# Side-chain replacements in a minibinder against an antirestriction protein

The site on this antirestriction protein from uncultured Hyphomonas sp. posed a mixed chemical problem. Leucines and aromatic rings, which favor burial, lay among glutamates and arginines, which need water or polar partners. A binder had to cover the former without stranding the latter.

Target sequence: METSIITKTRVQEAERLGFLPRQAGADYLRFESLVFHIMDKASPDYSGGYWDFCSLSNGGFFIAPASDDRFTMHWDLNYFEGEMSAEAAGIAVCLLVLGNLSFESANPQHMAEKFYALREFAADHAEASAIFGFID

Starting 78-residue minibinder: MKSKKEKREIGYKIGDFAVDYLMLEQEAGGEENIDKEKLKELLNKMSEFIKENNVDEDDFYKIFKKQIKFKKKRYFPQ

Structure prediction before any mutation:
């Protein structure tokens, strides 16, 4: 079986301020705002706080709460309910936002490229079932 | 009178200025060490933005300070 292994690298603190402008482009503040908003809306367990930033070897990226807690995730549009690790929750929310921005942003092709790169990583994730259930 | 869309775009631009400020602070190793010429250039850009977009200056700096606080909380451990 010949599948590319996509590696995840945690972004160092000194490089975080420039990370989202580089990864999400001109709409990076819209991306950031939507991610935090949707996480607030989707999980009663989320109370704000610090997030990890991760780059992927295939050119994708995601952000996720910096937490060992599991998050109950709800999404009314598809009636999803399930538990996820912080990383899985972050990936799920980022996929939802990138998907939305691939239709409704200044750079939809860029957002679609980032969506598919992250989706490729998520497909082999231990919590793929929950992630793809949330974004369905 | 500004539309909802215009207010959102102004908010995003203020956030962008907040990132610029935080980069100056990080480069300097602390707020007290910020390069004065670079800070003056940033303040001039913000002043021009306020003027060109008819933004209330007090509201601008209130949002600017809030954006700095939010980004520090999200981007860096407490």
């Amino acid at each position: 079986m010949e599948t590319s292994i996509i590696t995840k690298t945690r972004v160092q603190e000194a490089e975080r301020l420039g990370f989202l402008p580089r990864q999400a482009g001109a709409d990076y503040l819209r991306f950031e705002s939507l991610v935090f908003h949707i996480m607030d809306k989707a999980s009663p367990d989320y109370s704000g706080g610090y997030w990890d930033f991760c780059s992927l070897s295939n050119g994708g990226f995601f952000i996720a709460p910096a937490s060992d807690d599991r998050f109950t995730m709800h999404w009314d549009l598809n009636y999803f309910e399930g538990e996820m690790s912080a990383e899985a929750a972050g990936i799920a929310v980022c996929l939802l936002v990138l998907g939305n921005l691939s239709f409704e942003s200044a750079n939809p092709q860029h957002m679609a490229e980032k969506f598919y790169a992250l989706r490729e990583f998520a497909a082999d994730h231990a919590e793929a079932s929950a992630i793809f259930g949330f974004i369905d | 009178m500004k539309s909802k869309k215009e207010k959102r775009e102004i908010g995003y631009k203020i956030g962008d200025f907040a990132v610029d400020y935080l980069m100056l602070e990080q480069e300097a190793g602390g707020e007290e060490n910020i390069d004065k010429e670079k800070l003056k250039e940033l303040l001039n850009k913000m002043s021009e933005f306020i003027k060109e977009n008819n933004v209330d200056e007090d509201d601008f700096y209130k949002i600017f300070k809030k954006q700095i606080k939010f980004k520090k909380k999200r981007y860096f451990p407490q």

The binder's first helix faced target Ala14, Leu17 and Tyr28 to Arg30, while its third helix and terminal loop reached Glu13, Arg16, Glu32, Phe36 and the stretch from Gly49 to Phe53. All structures, and all gains, losses and ties in binding, were computed rather than measured. Each mutant carried replacements in the binder and was built on and compared with the running best, initially the starting design.

## Leu22→Phe/Phe76→Leu

In the Leu22→Phe/Phe76→Leu mutant, predicted recognition of the target was much poorer. Both original residues had packed against target Leu17, and Phe76 also against Glu13. No reliable binding arrangement emerged, and the two replacements could not be judged separately.

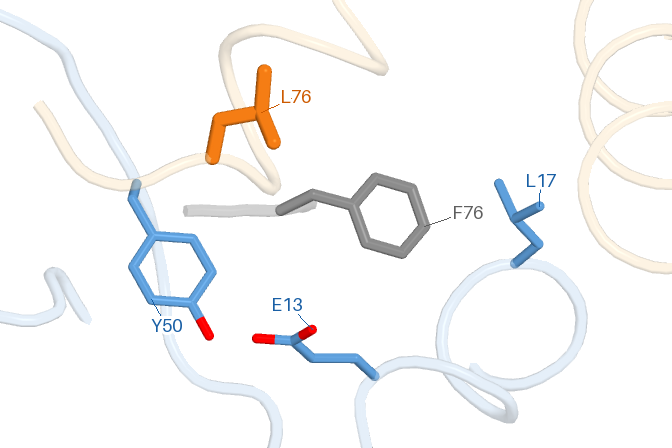
Phe76→Leu, overlaid on the earlier design's pose, with the old side chain gray, the new one orange and target Glu13, Leu17 and Tyr50 blue. Only one of the repeated predictions is pictured each time, with dashes for its possible hydrogen bonds; a bond that most other predictions lack is treated as absent in the text.

## Lys73→His/Tyr75→Glu

With Lys73→His/Tyr75→Glu, modelled binding deteriorated sharply, and the binder could not be placed with confidence. Lys73 had only grazed the target, whereas Tyr75 had lain against target Arg16, Leu17, Glu32 and Phe53 and hydrogen-bonded to Glu32. Exchanging that ring for a negative charge beside Glu32 was the likelier cause, though it was not tested alone.

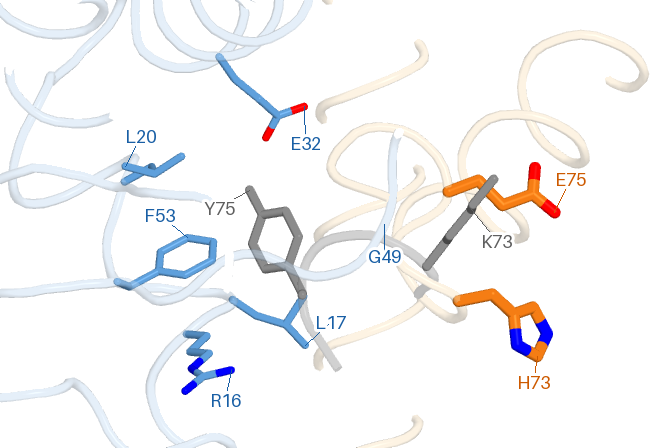
Lys73→His/Tyr75→Glu, overlaid on the earlier design's pose, with target Arg16, Leu17, Glu32, Gly49 and Phe53.

## Tyr12→Val/Asp16→Asn

The prediction was that Tyr12→Val/Asp16→Asn greatly weakened binding. Asn16 kept the hydrogen bond to target Tyr28, but Val12 only brushed the surface where tyrosine had covered target Leu29 and Arg30. Valine was probably too short, although the lost charge at position 16 may also have contributed.

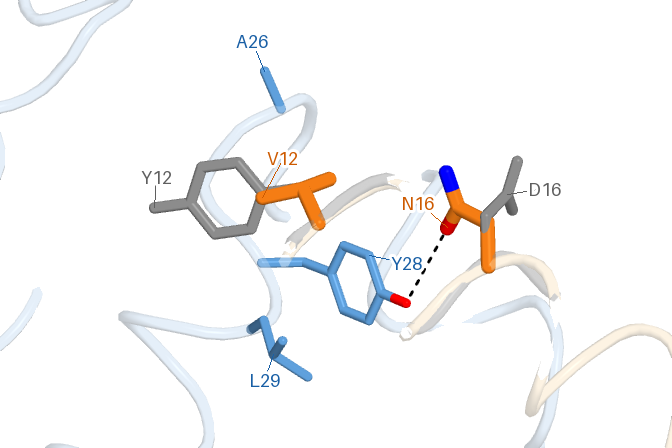
Tyr12→Val/Asp16→Asn, with the old binder overlaid on the new pose, beside target Ala26, Tyr28 and Leu29.

## Tyr12→Leu/Tyr75→Trp

Computed affinity following Tyr12→Leu/Tyr75→Trp fell far below that of the running best, leaving no dependable model of the complex. Leucine removed the ring over target Leu29 and Arg30, while tryptophan added bulk and removed a hydroxyl near target Glu32. Either could have disturbed the fit.

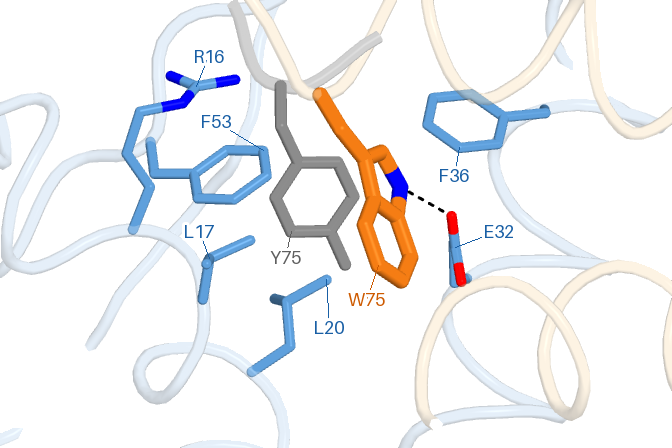
Tyr75→Trp among target Arg16, Leu17, Leu20, Glu32, Phe36 and Phe53.

## Phe76→Gln

Predicted affinity after Phe76→Gln was severely reduced, and the binder's position became uncertain. A polar amide was presumably a poor substitute for the ring that had rested on target Leu17 and Glu13.

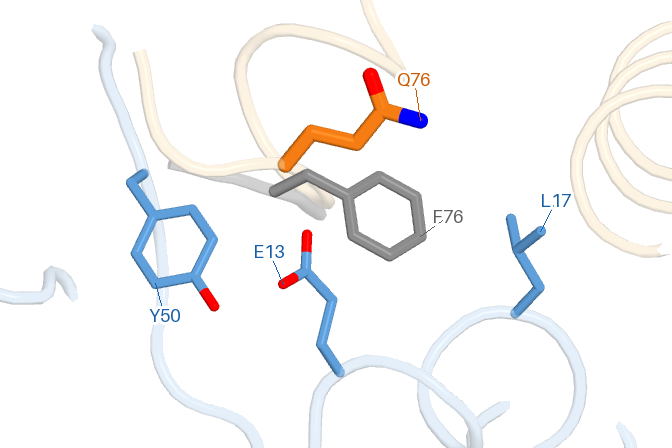
Phe76→Gln beside target Glu13, Leu17 and Tyr50.

## Tyr12→Leu

In the Tyr12→Leu mutant, modelled recognition was poorer. Leucine still packed on target Leu29 but no longer on Arg30, and binder Arg8 now lay close to that like-charged residue. The ring apparently supplied reach that leucine lacked. This milder loss suggested that Trp75 had added to the damage in the earlier pair.

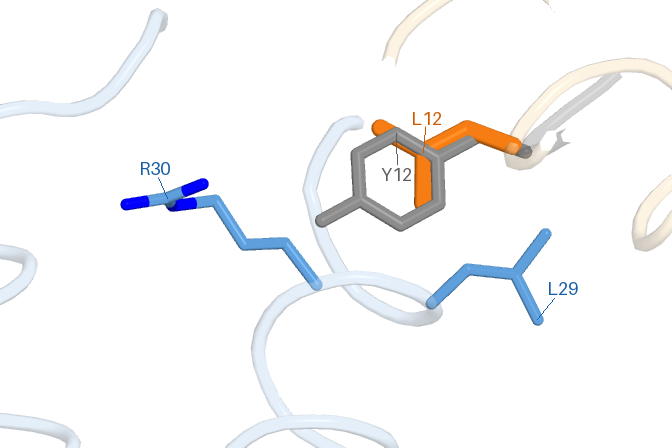
Tyr12→Leu beside target Leu29 and Arg30.

## Lys73→Asp

With Lys73→Asp, computed binding improved, and this mutant became the running best. Aspartate, like lysine, made only marginal contact with target Gly49 and Tyr50, although binder Asp16 gained packing on target Leu29. These contacts did not clearly explain the gain. One possibility was that the acid eased repulsion within the binder's lysine-rich third helix.

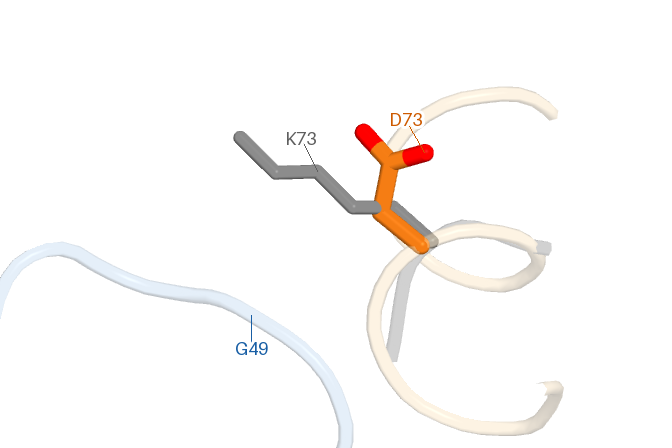
Lys73→Asp beside target Gly49.

## Glu9→Thr/Leu22→Ile

Glu9→Thr/Leu22→Ile, made on the new Asp73 background, was expected to weaken binding greatly, and no credible complex was obtained. Threonine could not reproduce Glu9's salt bridge to target Arg30, and β-branched isoleucine suits a helix less well than the leucine that had met target Leu17. Their shares of the loss were unresolved.

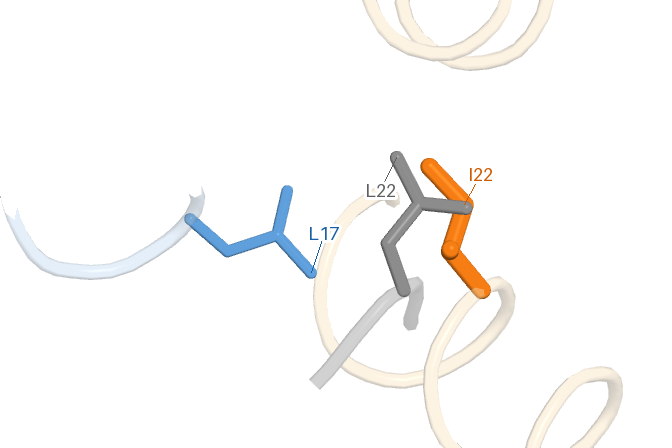
Leu22→Ile beside target Leu17.

## Arg74→Leu

Predicted affinity following Arg74→Leu decreased relative to the running best. Leucine kept the backbone hydrogen bond with target Trp51 and the contact with Phe36, and added packing on Glu32 and Trp51. However, binder Tyr75 lost its packing on Glu32, and binder Asp16 its packing on Leu29. A nonpolar group may have suited the neighborhood of the acidic Glu32 less well than arginine.

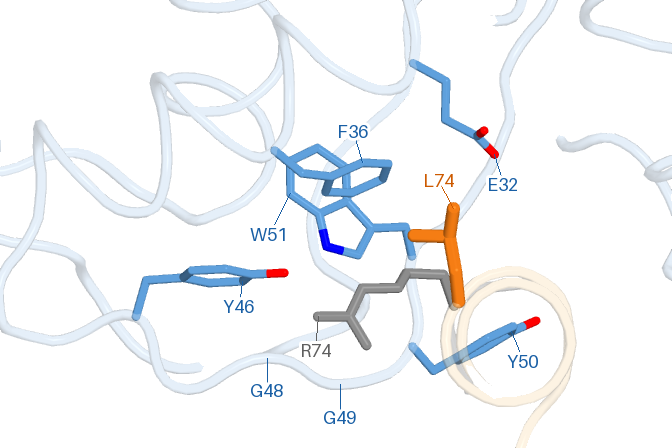
Arg74→Leu with target Glu32, Phe36, Tyr46, Tyr50 and Trp51.

## Phe76→Leu

Modelled affinity after Phe76→Leu alone was reduced. Leucine lost the contact with target Leu17 and only skimmed Glu13 and Tyr50, and new packing by binder Asp16 and Phe70 did not compensate. Hydrophobicity without the ring's reach appeared insufficient.

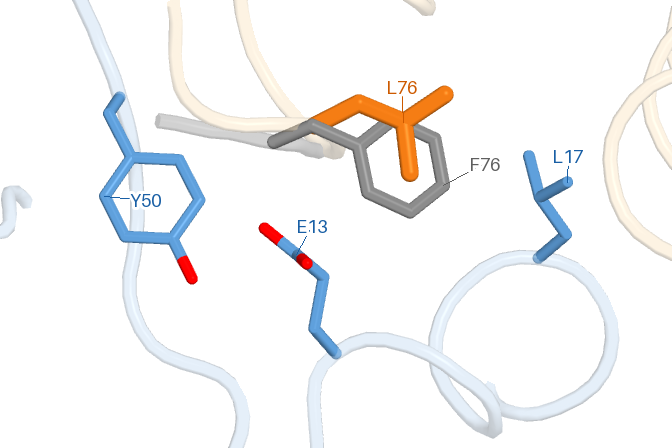
Phe76→Leu beside target Glu13, Leu17 and Tyr50.

## Gln26→Met/Asp73→Glu

In the Gln26→Met/Asp73→Glu mutant, computed recognition was poorer. Methionine preserved glutamine's packing on target Ala14 and Leu17, while the longer Glu73 reached target Gly49 and hydrogen-bonded to its backbone. The contacts thus gave no reason for the decline, and neither replacement was isolated.

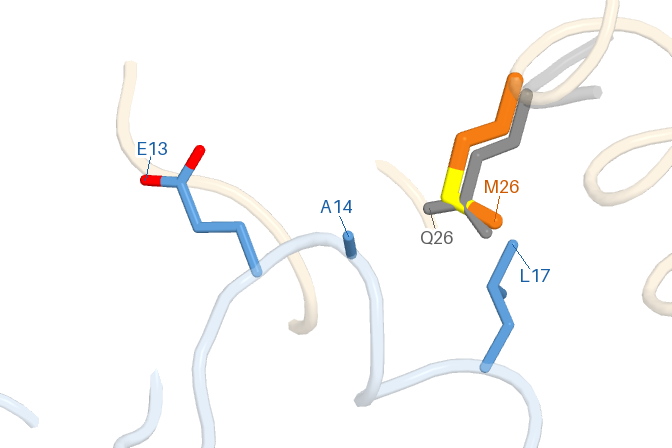
Gln26→Met beside target Glu13, Ala14 and Leu17.

## Val19→Phe/Leu22→Met

With Val19→Phe/Leu22→Met, predicted binding deteriorated. Met22 stayed on target Leu17, and Phe19 packed against target Leu17, Tyr28, Leu29 and Glu32, where valine had made little contact. Crowding by the ring or the flexibility of methionine might have offset the added contact, but the structure did not settle this.

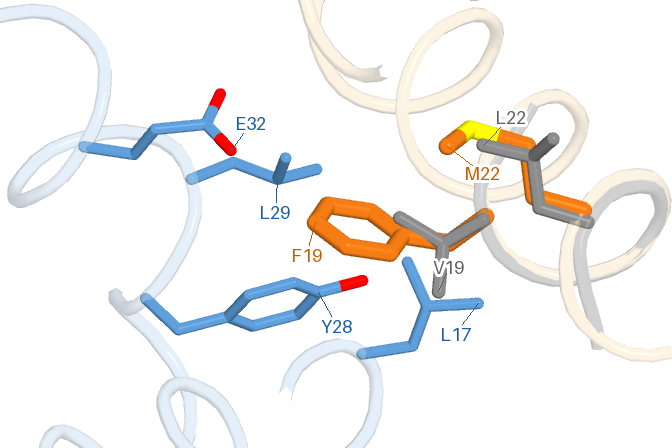
Val19→Phe/Leu22→Met with target Leu17, Tyr28, Leu29 and Glu32.

## Asp16→Asn

The calculations indicated that Asp16→Asn weakened binding. Both the hydrogen bond to target Tyr28 and the packing on Leu29 persisted, so the difference plausibly lay in charge, a carboxylate being a stronger acceptor for a tyrosine hydroxyl than an amide.

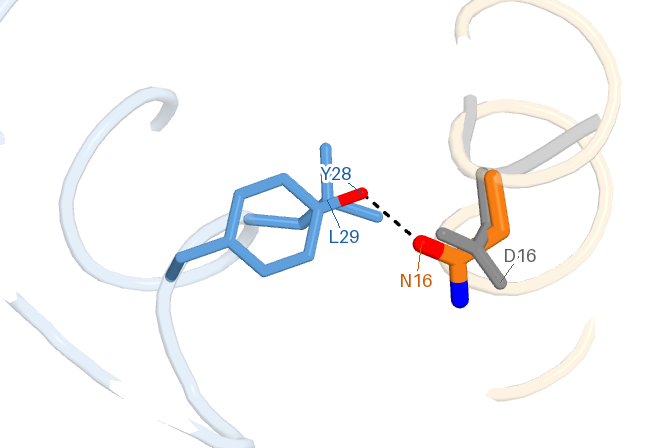
Asp16→Asn beside target Tyr28 and Leu29.

## Leu22→Lys/Arg74→Leu

Computed affinity following Leu22→Lys/Arg74→Leu decreased, and the binder shifted on the target. Position 22 moved from target Leu17 to Leu29, and Leu74 exchanged the backbone bond with target Trp51 for one with Arg16. Binder Tyr12 slid from Leu29 and Arg30 to Leu34 and His37, and binder Asp16 lost its bond to Tyr28. Since Leu74 alone had caused no such shift, a charge at the nonpolar Leu17 contact probably contributed.

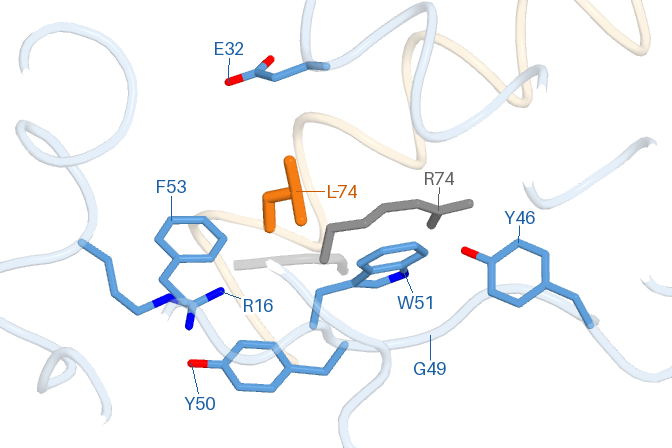
Arg74→Leu with target Arg16, Glu32, Tyr50, Trp51 and Phe53.

## Tyr12→Phe/Phe76→Leu

Predicted affinity after Tyr12→Phe/Phe76→Leu was reduced. Phe12 retained the packing on target Leu29 and Arg30, whereas Leu76 again fell short of Leu17. Leu76 had been unfavorable by itself, so the value of the hydroxyl at position 12 remained open.

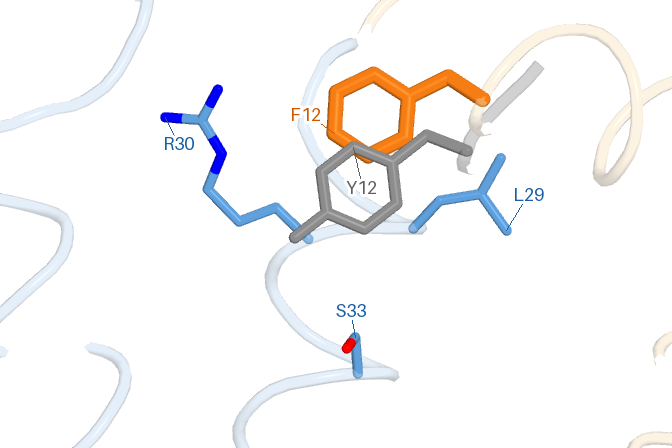
Tyr12→Phe beside target Leu29, Arg30 and Ser33.

## Lys71→Arg/Pro77→Lys

In the Lys71→Arg/Pro77→Lys mutant, modelled recognition was better, and it became the running best. Arg71 maintained the salt bridge with target Glu32. Lys77 stayed against target Tyr50 and formed a backbone hydrogen bond to Glu13, while binder Arg74 gained packing on Trp51. Unlike proline, lysine has a backbone NH to donate, and its charge could complement Glu13, but neither replacement was tested alone.

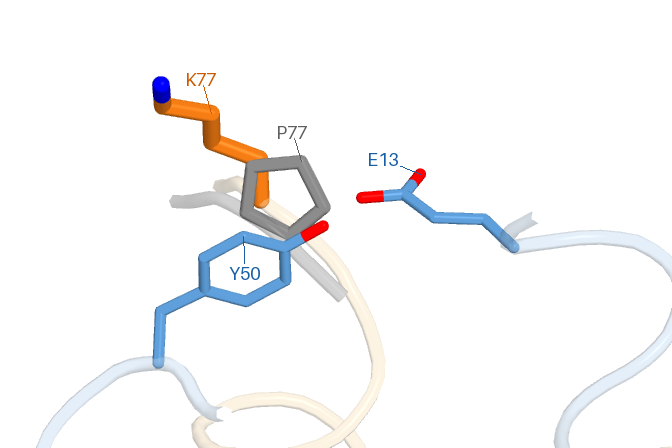
Pro77→Lys beside target Glu13 and Tyr50.

## Phe76→Tyr

With Phe76→Tyr, computed binding deteriorated against the running best, which now held Arg71, Asp73 and Lys77. Tyrosine packed on target Glu13 but left Leu17. Binder Tyr75 also lost its backbone hydrogen bond to target Arg16, although binder Gln26 gained a bond to the Ala14 backbone. The added hydroxyl probably displaced the ring from its nonpolar seat.

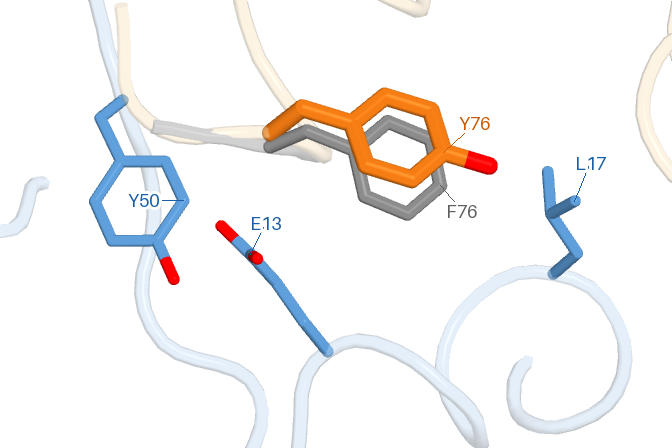
Phe76→Tyr beside target Glu13, Leu17 and Tyr50.

## Tyr12→Asp

The prediction was that Tyr12→Asp weakened binding. Aspartate formed no salt bridge with target Arg30 and hardly reached Leu29, which also lost its contact with binder Asp16. As with valine and leucine, a smaller side chain seemed unable to cover this patch.

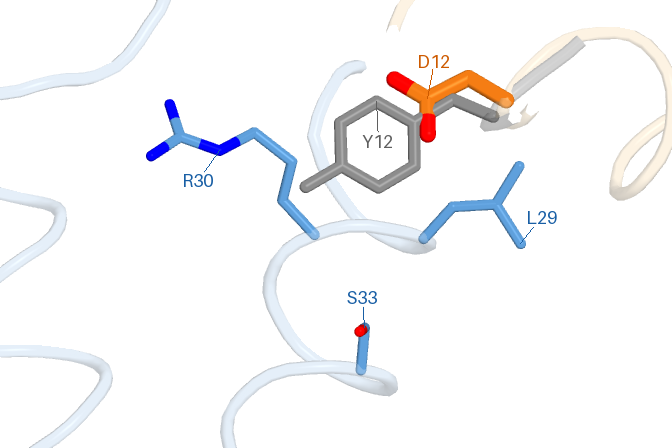
Tyr12→Asp beside target Leu29, Arg30 and Ser33.

## Arg71→Val

Modelled affinity following Arg71→Val was roughly maintained, and the running best was kept. Valine gave up the salt bridge with target Glu32 and only grazed Leu17. Binder Val19 gained packing on target Tyr28, while binder Asp16 lost it on Leu29. The salt bridge therefore appeared dispensable, which pointed indirectly to Lys77 as the source of the earlier gain.

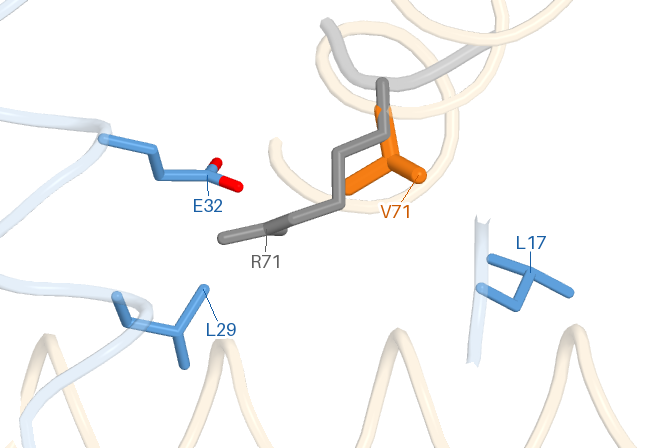
Arg71→Val with target Leu17, Leu29 and Glu32.

## The final design

The best design carried Lys71→Arg/Lys73→Asp/Pro77→Lys. It was predicted to bind better than the starting design, and its interface was modelled with confidence.

Final sequence: MKSKKEKREIGYKIGDFAVDYLMLEQEAGGEENIDKEKLKELLNKMSEFIKENNVDEDDFYKIFKKQIKFRKDRYFKQ

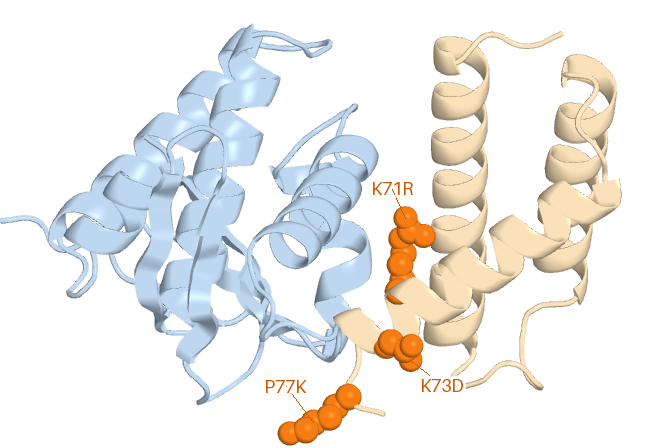
The final complex, with the target pale blue, the binder pale orange and the side chains that differ from the start as orange spheres.

## What the predictions favored at this site

Target Leu17 was the hub, contacted by binder Leu22, Met23, Gln26, Tyr75 and Phe76. The predictions favored phenylalanine at position 76, where leucine, glutamine and tyrosine all fared worse. They also favored keeping Tyr75 and Leu22, though these were replaced only in pairs. Position 12 called for a large ring spanning target Leu29 and Arg30, and position 16 for a carboxylate facing target Tyr28.

Near the binder's C-terminus, arginine was preferred to leucine at position 74, against target Phe36 and Trp51, and aspartate to lysine at 73. Lysine at 77, with its backbone bond to target Glu13, was probably beneficial, while position 71 tolerated the loss of its charge.

The changes to avoid were shrinking the aromatic side chains, adding polar groups against target Leu17, and pursuing extra contact for its own sake, since mutants with more packing at positions 19, 73 or 74 were still predicted to bind less well.